Researcher: The target is TusA, a sulfur carrier protein from Enterobacterales. Where is the site?

Modeller: Mostly on its strands and adjoining loops, where hydrophobic side chains lie among charged ones. Structures and binding effects here are computed, not measured, and may be mistaken.

Researcher: The target sequence is: MILNLIGLRCPEPIMVIRKTIRNIKKNEKILVLSDDPATKRDIPNFCYFMEHQLLKHEITIKPYRFLLKKGL

The starting antibody Fv, numbered sequentially along each chain, is: VH: EVQLVESGGGLVQPGGSLRLSCAASGFTLSKYEIHWVRQAPGKGLEWVASIFLIIGGTSYADSVKGRFTISADTSKNTAYLQMNSLRAEDTAVYYCARYSDNPDSMSLPLGYWGQGTLVTVSS VL: DIQMTQSPSSLSASVGDRVTITCRASQSILNYLAWYQQKPGKAPKLLIYSASTLESGVPSRFSGSRSGTDFTLTISSLQPEDFATYYCQQGLSSGFRVTFGQGTKVEIK

The two are predicted to dock like this:
């Protein structure tokens, strides 16, 4: 699943990720695309606190890419 | 099996309109992005438009912006390309395409393509 | 936009030859590059993604490499079914503008 959030700004990226990940099954993966600098911190923090896995991320060029796996 | 089938191509006069269809099977369209890529006779590949169905976002090449509209009907599992104000340079085979499912990759290559539909814009 | 400059535009080769095609990106795209094969009257077929990863079912004679913004597709021993046109594509394209190289036609010598 790809979640393209380019153009969205804090707090919208996290709100959409939270809604999307709630509606998928455990161990399903989401590739998130973003160009909001706030997501560099907010997406890793979201994964940590919500017990999802951040499998990979790339933030050196836009778009930023975050590969998430739904936890519990 | 993932399949994409384009239809709706044909002969049209300059300034005219056509709507192309991309019928999807073997996957749920609403969970993916769909891309239109065209190829003029004897020329290379040119990206035209994309639709990001989860959030309803769209993106267009500069050459078609304002004239073409990409859309989808998820109940029919079909994407569309509405082409207005057609010009001779829009003559091409139009493909719809979907990215490959590579769950450990952050690359989004176009692994699934339709066979294309020919649009000819000519007086 | 990111431009992809592909070379050569065409080449002639014999069965068994080693063939090399190059693609240069106008700015860094990391390893987000794909290679496609297209035969006349057919849709493009994905060969390689992430610069060097073979798509499932693609013969091992195909390989890809990256040096900075320079990307190379190599066919180690050309087969009759490999006569086609090859395209590179920058892989940043989901939600961004997609860019293809202009293509390289590989013909029978």
């Amino acid at each position: 699943m790809i979640l393209n959030l380019i153009g969205l700004r804090c707090p919208e990226p996290i709100m959409v990720i939270r809604k999307t990940i709630r509606n998928i099954k455990k161990n399903e993966k989401i590739l998130v695309l973003s160009d909001d600098p706030a997501t560099k911190r907010d997406i890793p923090n979201f994964c940590y606190f919500m017990e999802h896995q951040l499998l990979k991320h790339e933030i050196t060029i836009k778009p930023y890419r975050f590969l998430l796996k739904k936890g519990l | 099996e993932v399949q994409l089938v384009e239809s709706g191509g044909g002969l049209v006069q300059p300034g005219g309109s056509l709507r192309l269809s991309c019928a999807a099977s073997g996957f749920t369209l609403s969970k993916y992005e769909i891309h239109w890529v065209r190829q003029a006779p004897g020329k290379g590949l040119e990206w035209v438009a994309s639709i990001f169905l989860i959030i309803g976002g769209t993106s267009y090449a500069d050459s078609v912006k304002g004239r073409f509209t990409i859309s989808a009907d998820t109940s029919k599992n079909t994407a569309y390309l509405q082409m207005n104000s057609l010009r001779a340079e829009d003559t091409a085979v139009y493909y719809c395409a979907r990215y490959s499912d590579n769950p450990d990759s952050m690359s989004l290559p176009l692994g699934y393509w339709g066979q294309g539909t020919l649009v000819t814009v000519s007086s | 936009d990111i431009q992809m400059t592909q070379s050569p535009s065409s080449l002639s080769a014999s069965v068994g030859d080693r063939v090399t095609i190059t693609c240069r990106a106008s700015q860094s795209i990391l390893n987000y590059l794909a290679w496609y094969q297209q035969k006349p009257g057919k849709a493009p077929k994905l060969l390689i993604y992430s610069a060097s990863t073979l798509e499932s079912g693609v013969p091992s004679r195909f390989s890809g490499s990256r040096s900075g913004t320079d990307f190379t597709l190599t066919i180690s021993s050309l087969q009759p079914e490999d006569f086609a046109t090859y395209y590179c594509q920058q892989g940043l394209s989901s939600g961004f503008r997609v860019t293809f190289g202009q293509g390289t036609k590989v013909e029978i010598k």

For the first trial, true or false: heavy proline 103 to serine with light phenylalanine 96 to isoleucine would boost affinity.

Modeller: False; predicted affinity stays about level, so the start remains the baseline, our best so far. Either residue at heavy 103 only grazes target Lys29 and Leu67, and light Ile96 preserves hydrophobic packing against target Ile6.

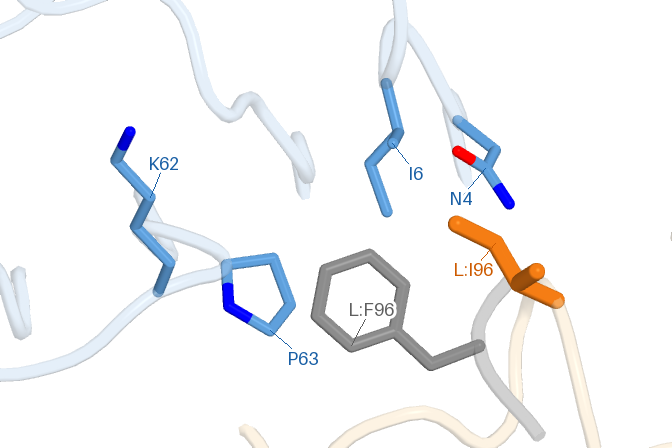
Light phenylalanine 96 to isoleucine near target Asn4 and Ile6, with old side chains gray, new ones orange and target residues blue. These views use one predicted model apiece and draw its polar contacts as dashes; the description keeps to bonds found in a majority of the models.

Researcher: Do heavy methionine 106 to aspartate, light leucine 30 to serine and light serine 94 to asparagine make the association less stable?

Modeller: Yes, it is predicted to be less stable, with no reliable pose. In the baseline, heavy Met106 in CDR-H3 lies against target Leu31 and Lys56 through Glu58, and light Leu30 against target Glu58 and Ile61. Making both polar probably sacrifices that packing.

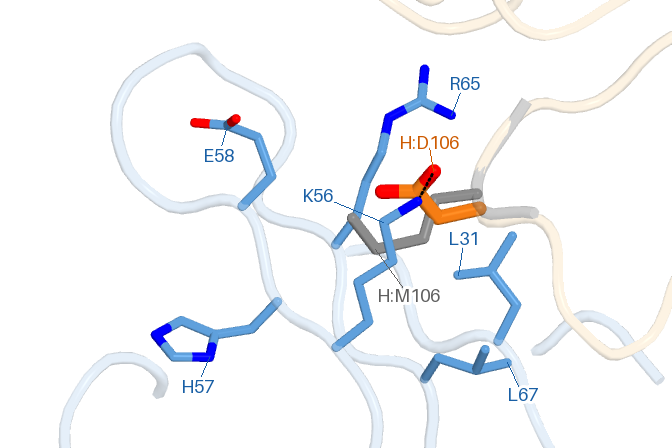
Heavy methionine 106 to aspartate near target Leu31, Glu58 and Arg65.

Researcher: Would swapping the baseline for heavy aspartate 104 to glutamate improve our hit?

Modeller: Yes, a predicted improvement, and it becomes the baseline. The salt bridge to target Lys29 survives, and the longer side chain also packs against that lysine. This may outweigh losing a backbone hydrogen bond to target Lys56, though contacts shift elsewhere too.

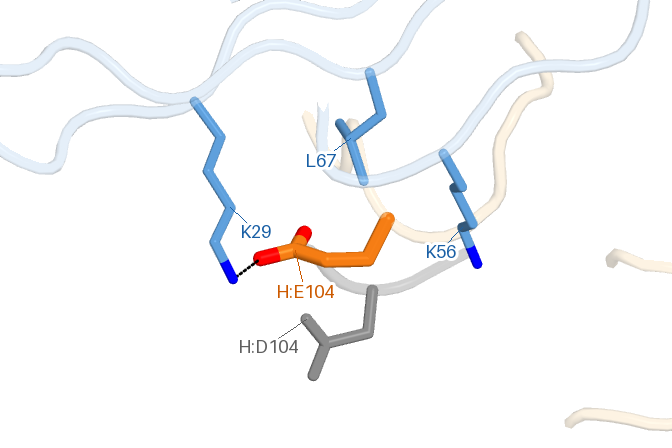
Heavy aspartate 104 to glutamate near target Lys29 and Lys56.

Researcher: Does a variant with heavy glutamate 33 to asparagine, light isoleucine 29 to tyrosine and light tyrosine 32 to lysine outperform the baseline?

Modeller: No, it is predicted to underperform badly, and its placement is uncertain. Baseline heavy Glu33 hydrogen-bonds to target Asn4, and light Tyr32 rests against target Arg65. Lysine might repel that arginine, but the mutations cannot be separated.

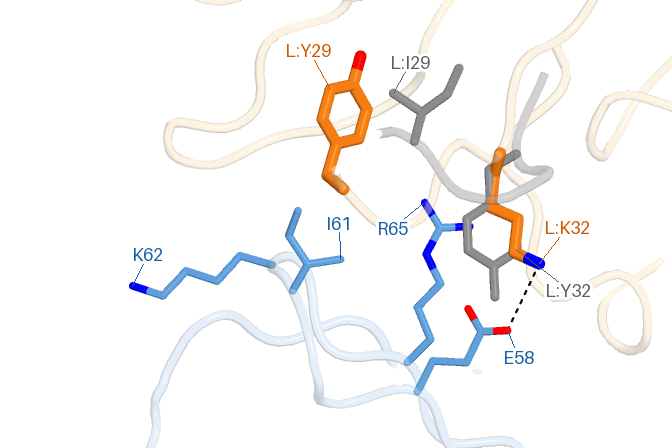
Light tyrosine 32 to lysine and isoleucine 29 to tyrosine near target Ile61 and Arg65.

Researcher: True or false: heavy phenylalanine 52 to methionine, heavy glutamate 104 to serine and light tyrosine 32 to arginine would boost affinity.

Modeller: False; predicted affinity drops sharply, without a trustworthy pose. The variant removes the aromatic rings against target Leu3, Asn4 and Arg65, plus the acid paired with target Lys29. Any of these could matter.

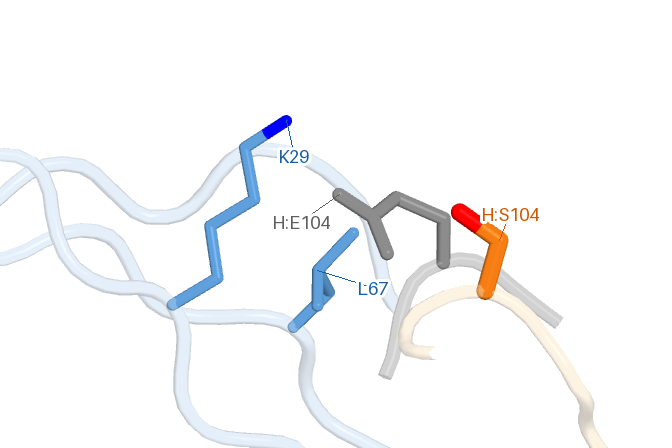
Heavy glutamate 104 to serine, laid onto the baseline pose, near target Lys29 and Leu67.

Researcher: Do heavy phenylalanine 52 to tryptophan, serine 100 to tyrosine and serine 107 to arginine destabilize the association?

Modeller: Yes, greatly in the prediction, which settles on no dependable arrangement. Baseline heavy Phe52 already fits against target Leu3 and Asn4, and both serines skim target Ile2. Larger side chains may lack room.

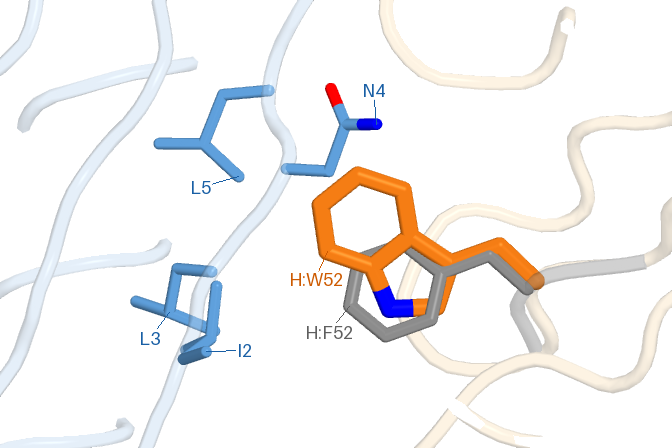
Heavy phenylalanine 52 to tryptophan, laid onto the baseline pose, near target Leu3 and Asn4.

Researcher: Would switching to heavy glutamate 33 to aspartate, aspartate 101 to arginine and serine 107 to threonine improve our hit?

Modeller: No, a large predicted setback. The shorter heavy Asp33 loses the hydrogen bond to target Asn4, and heavy Arg101 loses the one to the backbone of target Met1. Those losses plausibly contribute, while heavy Thr107 stays peripheral.

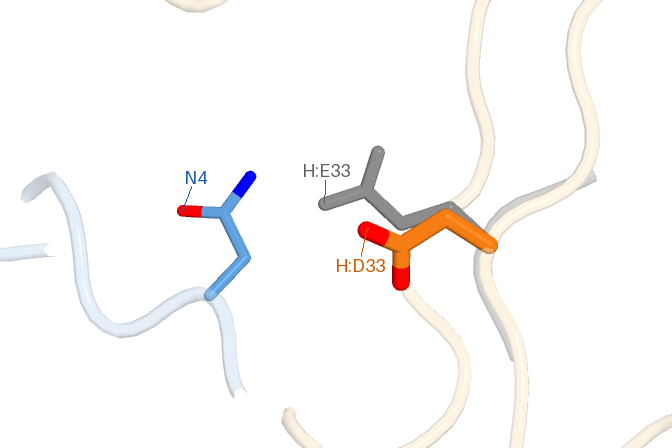
Heavy glutamate 33 to aspartate near target Asn4.

Researcher: Do heavy proline 103 to valine, heavy serine 105 to aspartate and light phenylalanine 96 to tyrosine outperform the baseline?

Modeller: Yes, they are predicted to outperform it, and all carry forward. Heavy 103 moves from target Lys29 and Leu31 onto Ile2, Leu31 and Leu67, a greasy patch that should suit valine. Heavy Asp105 brushes target Lys56, and light 96 shifts from target Asn4 to Ile6. Credit belongs to the set, which gains despite heavy Glu33 losing its bond to target Asn4.

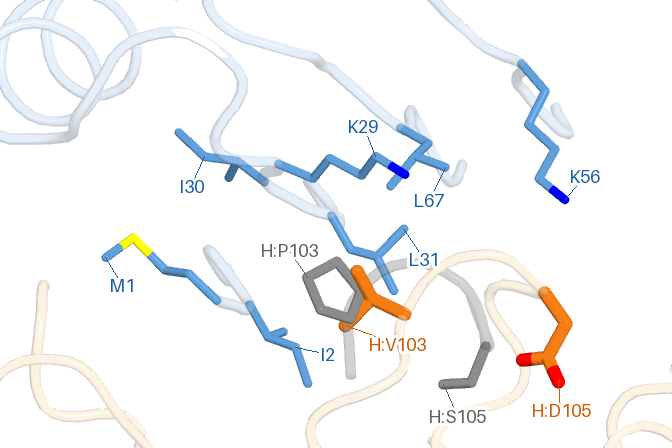
Heavy proline 103 to valine and serine 105 to aspartate near target Ile2, Leu31, Lys56 and Leu67.

Researcher: True or false: heavy phenylalanine 52 to tyrosine, heavy glutamate 104 to aspartate and light leucine 30 to glycine would boost affinity.

Modeller: False; predicted affinity falls. Heavy Tyr52 still meets target Asn4. Heavy Asp104 keeps the salt bridge to target Lys29 but not the packing, and light Gly30 gives up packing on target Glu58 and Ile61. Reduced burial is a plausible cause.

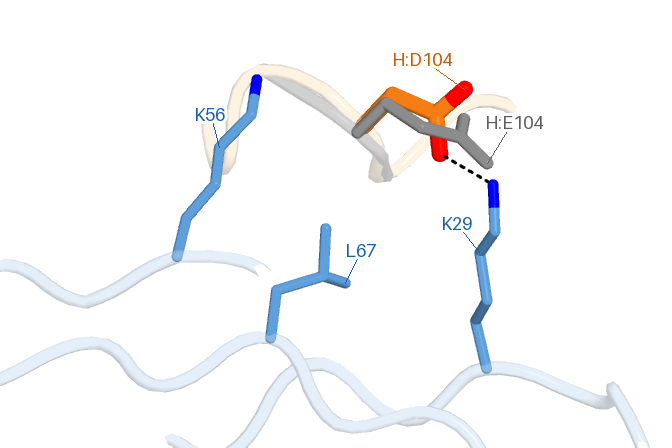
Heavy glutamate 104 to aspartate near target Lys29 and Lys56.

Researcher: Do heavy isoleucine 55 to glutamate and light isoleucine 29 to proline make the association less stable?

Modeller: Yes, less stable as modelled. Heavy Ile55 in CDR-H2 covers target Asn4, Leu5, Leu8 and Val16, whereas glutamate retains only Val16. A charge probably suits this oily surface poorly, although light Pro29, still skimming target Ile61, could also distort its loop.

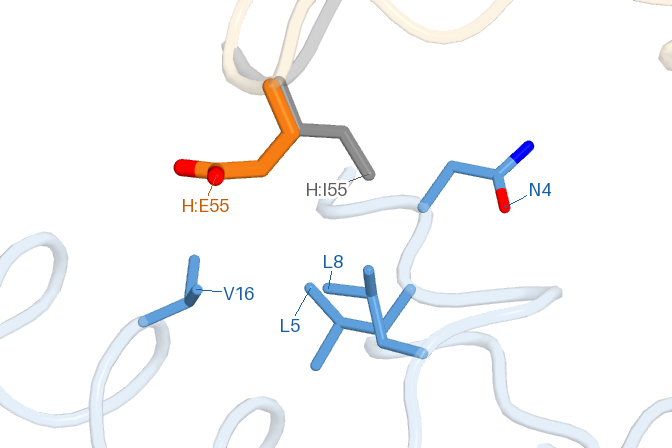
Heavy isoleucine 55 to glutamate near target Leu5, Leu8 and Val16.

Researcher: Would adopting heavy glutamate 104 to methionine with light leucine 92 to proline improve our hit?

Modeller: Yes, a predicted improvement, and both join the baseline. Heavy Met104 gives up the salt bridge but packs against target Lys29 and now Leu67. Light 92 keeps its backbone hydrogen bond to target Arg65, and proline may stiffen CDR-L3 in that shape.

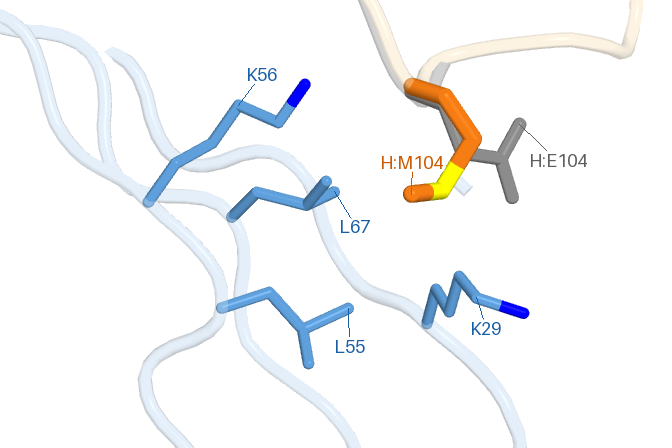
Heavy glutamate 104 to methionine near target Lys29 and Leu67.

Researcher: Do heavy methionine 104 to aspartate, heavy methionine 106 to phenylalanine and light tyrosine 96 to lysine outperform the baseline?

Modeller: No, they are predicted to perform alike. Heavy Asp104 restores the salt bridge but leaves target Leu67, heavy Phe106 extends to target Glu58 and Phe66, and light Lys96 reaches target Asn4 as well as Ile6. Broader contact brings no evident gain.

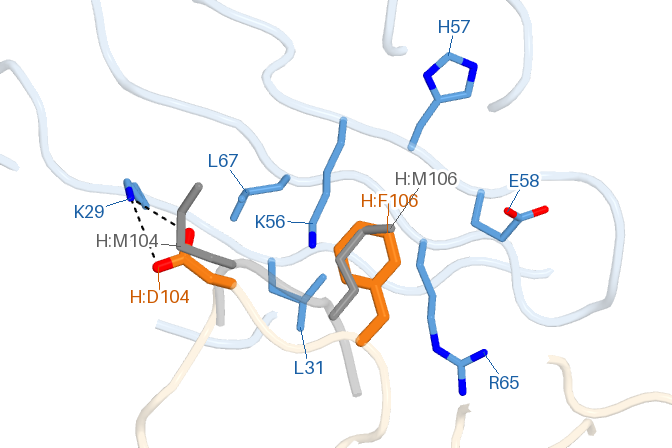
Heavy methionine 106 to phenylalanine and methionine 104 to aspartate near target Lys29, Leu31 and Arg65.

Researcher: True or false: heavy methionine 104 to aspartate, light serine 28 to methionine and light glycine 95 to serine would boost affinity.

Modeller: False; predicted affinity stays about level. Both light positions remain marginal contacts. Heavy 104 again trades packing for the salt bridge to target Lys29, suggesting either can serve here.

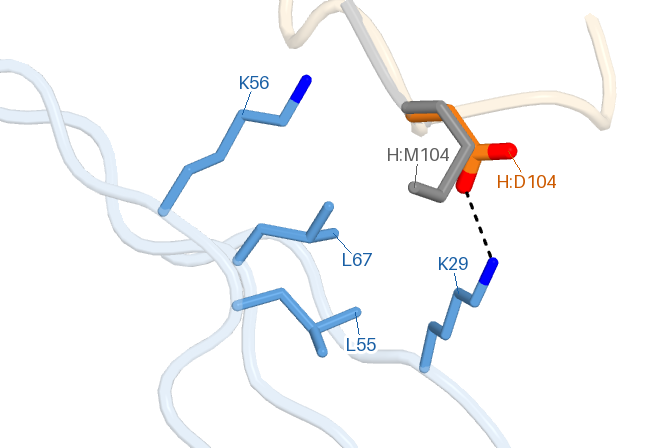
Heavy methionine 104 to aspartate near target Lys29 and Leu67.

Researcher: Does light proline 92 to leucine make the association less stable?

Modeller: Yes, much less stable in the prediction. The backbone bond to target Arg65 disappears, and leucine only grazes target Leu33 and Pro63. This lone reversal shows proline matters in this baseline. Since leucine made that bond in an earlier design, proline probably steadies it.

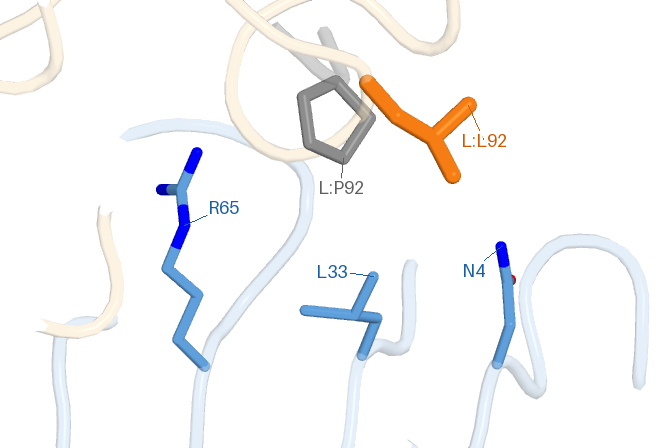
Light proline 92 to leucine near target Leu33 and Arg65.

Researcher: Would swapping in light glycine 95 to valine improve our hit?

Modeller: No, a predicted setback. Slight contact with target Asp35 vanishes, and heavy Ile55 leaves target Val16. The contacts explain little, but a branched side chain may strain a turn that seemed to tolerate serine.

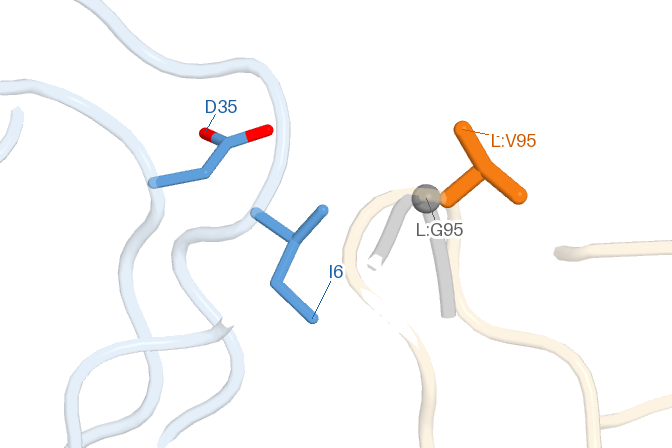
Light glycine 95 to valine near target Ile6 and Asp35.

Researcher: Does light leucine 30 to arginine outperform the baseline?

Modeller: No, they perform alike as modelled. Arginine keeps the packing on target Glu58 and Ile61, adding a salt bridge to Glu58 and a hydrogen bond to Thr60. The cost of shedding water may cancel those gains.

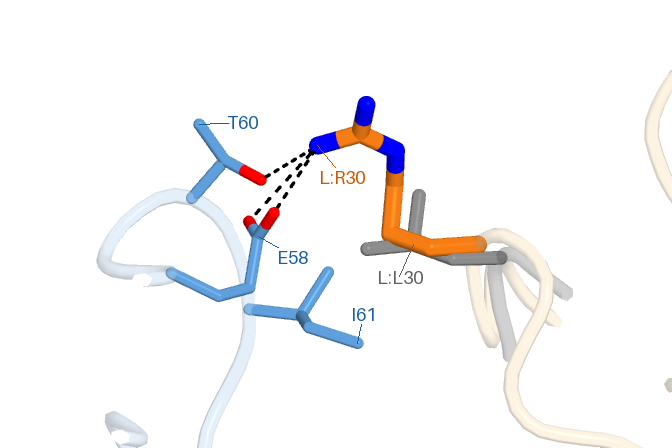
Light leucine 30 to arginine near target Glu58, Thr60 and Ile61.

Researcher: Which design is best overall?

Modeller: The one carrying heavy Val103, Met104 and Asp105 with light Pro92 and Tyr96. It is predicted to bind far better than the start, with a confidently modelled interface.

Its sequence is: VH: EVQLVESGGGLVQPGGSLRLSCAASGFTLSKYEIHWVRQAPGKGLEWVASIFLIIGGTSYADSVKGRFTISADTSKNTAYLQMNSLRAEDTAVYYCARYSDNVMDMSLPLGYWGQGTLVTVSS VL: DIQMTQSPSSLSASVGDRVTITCRASQSILNYLAWYQQKPGKAPKLLIYSASTLESGVPSRFSGSRSGTDFTLTISSLQPEDFATYYCQQGPSSGYRVTFGQGTKVEIK

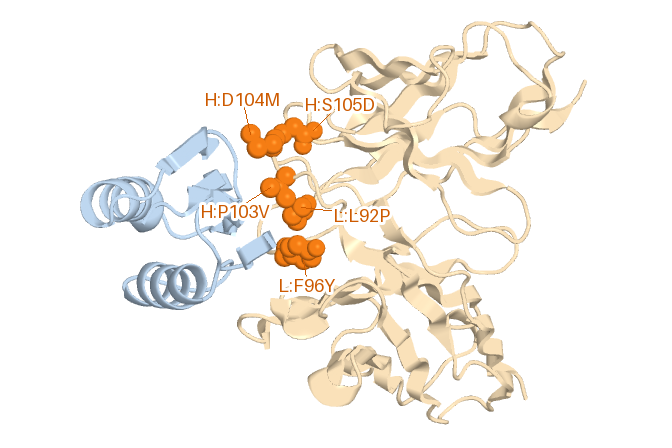
The final complex, with the target pale blue, the binder pale orange and side chains differing from the start as orange spheres.

Researcher: What does this target want from a binder?

Modeller: The predictions favor a hydrophobic CDR-H3, with heavy Tyr99, Val103, Met106 and Leu108 covering target Ile2, Leu31, Leu33 and Leu67. Heavy 106 appears to accept phenylalanine too, and heavy 104 either methionine or an acid beside target Lys29. Heavy Phe52, Ile54 and Ile55 supply nonpolar packing around the target's first strand and Val16.

On the light chain, they favor Pro92 and aromatic Tyr32 at target Arg65, a side chain at 30 long enough to reach target Ile61, and a small residue at 95.

Avoid leucine at light 92 and valine at light 95. More tentatively, since these came with other mutations, avoid acids at heavy 55 and 106, positive charge at light 32, and bulk at heavy 100 and 107.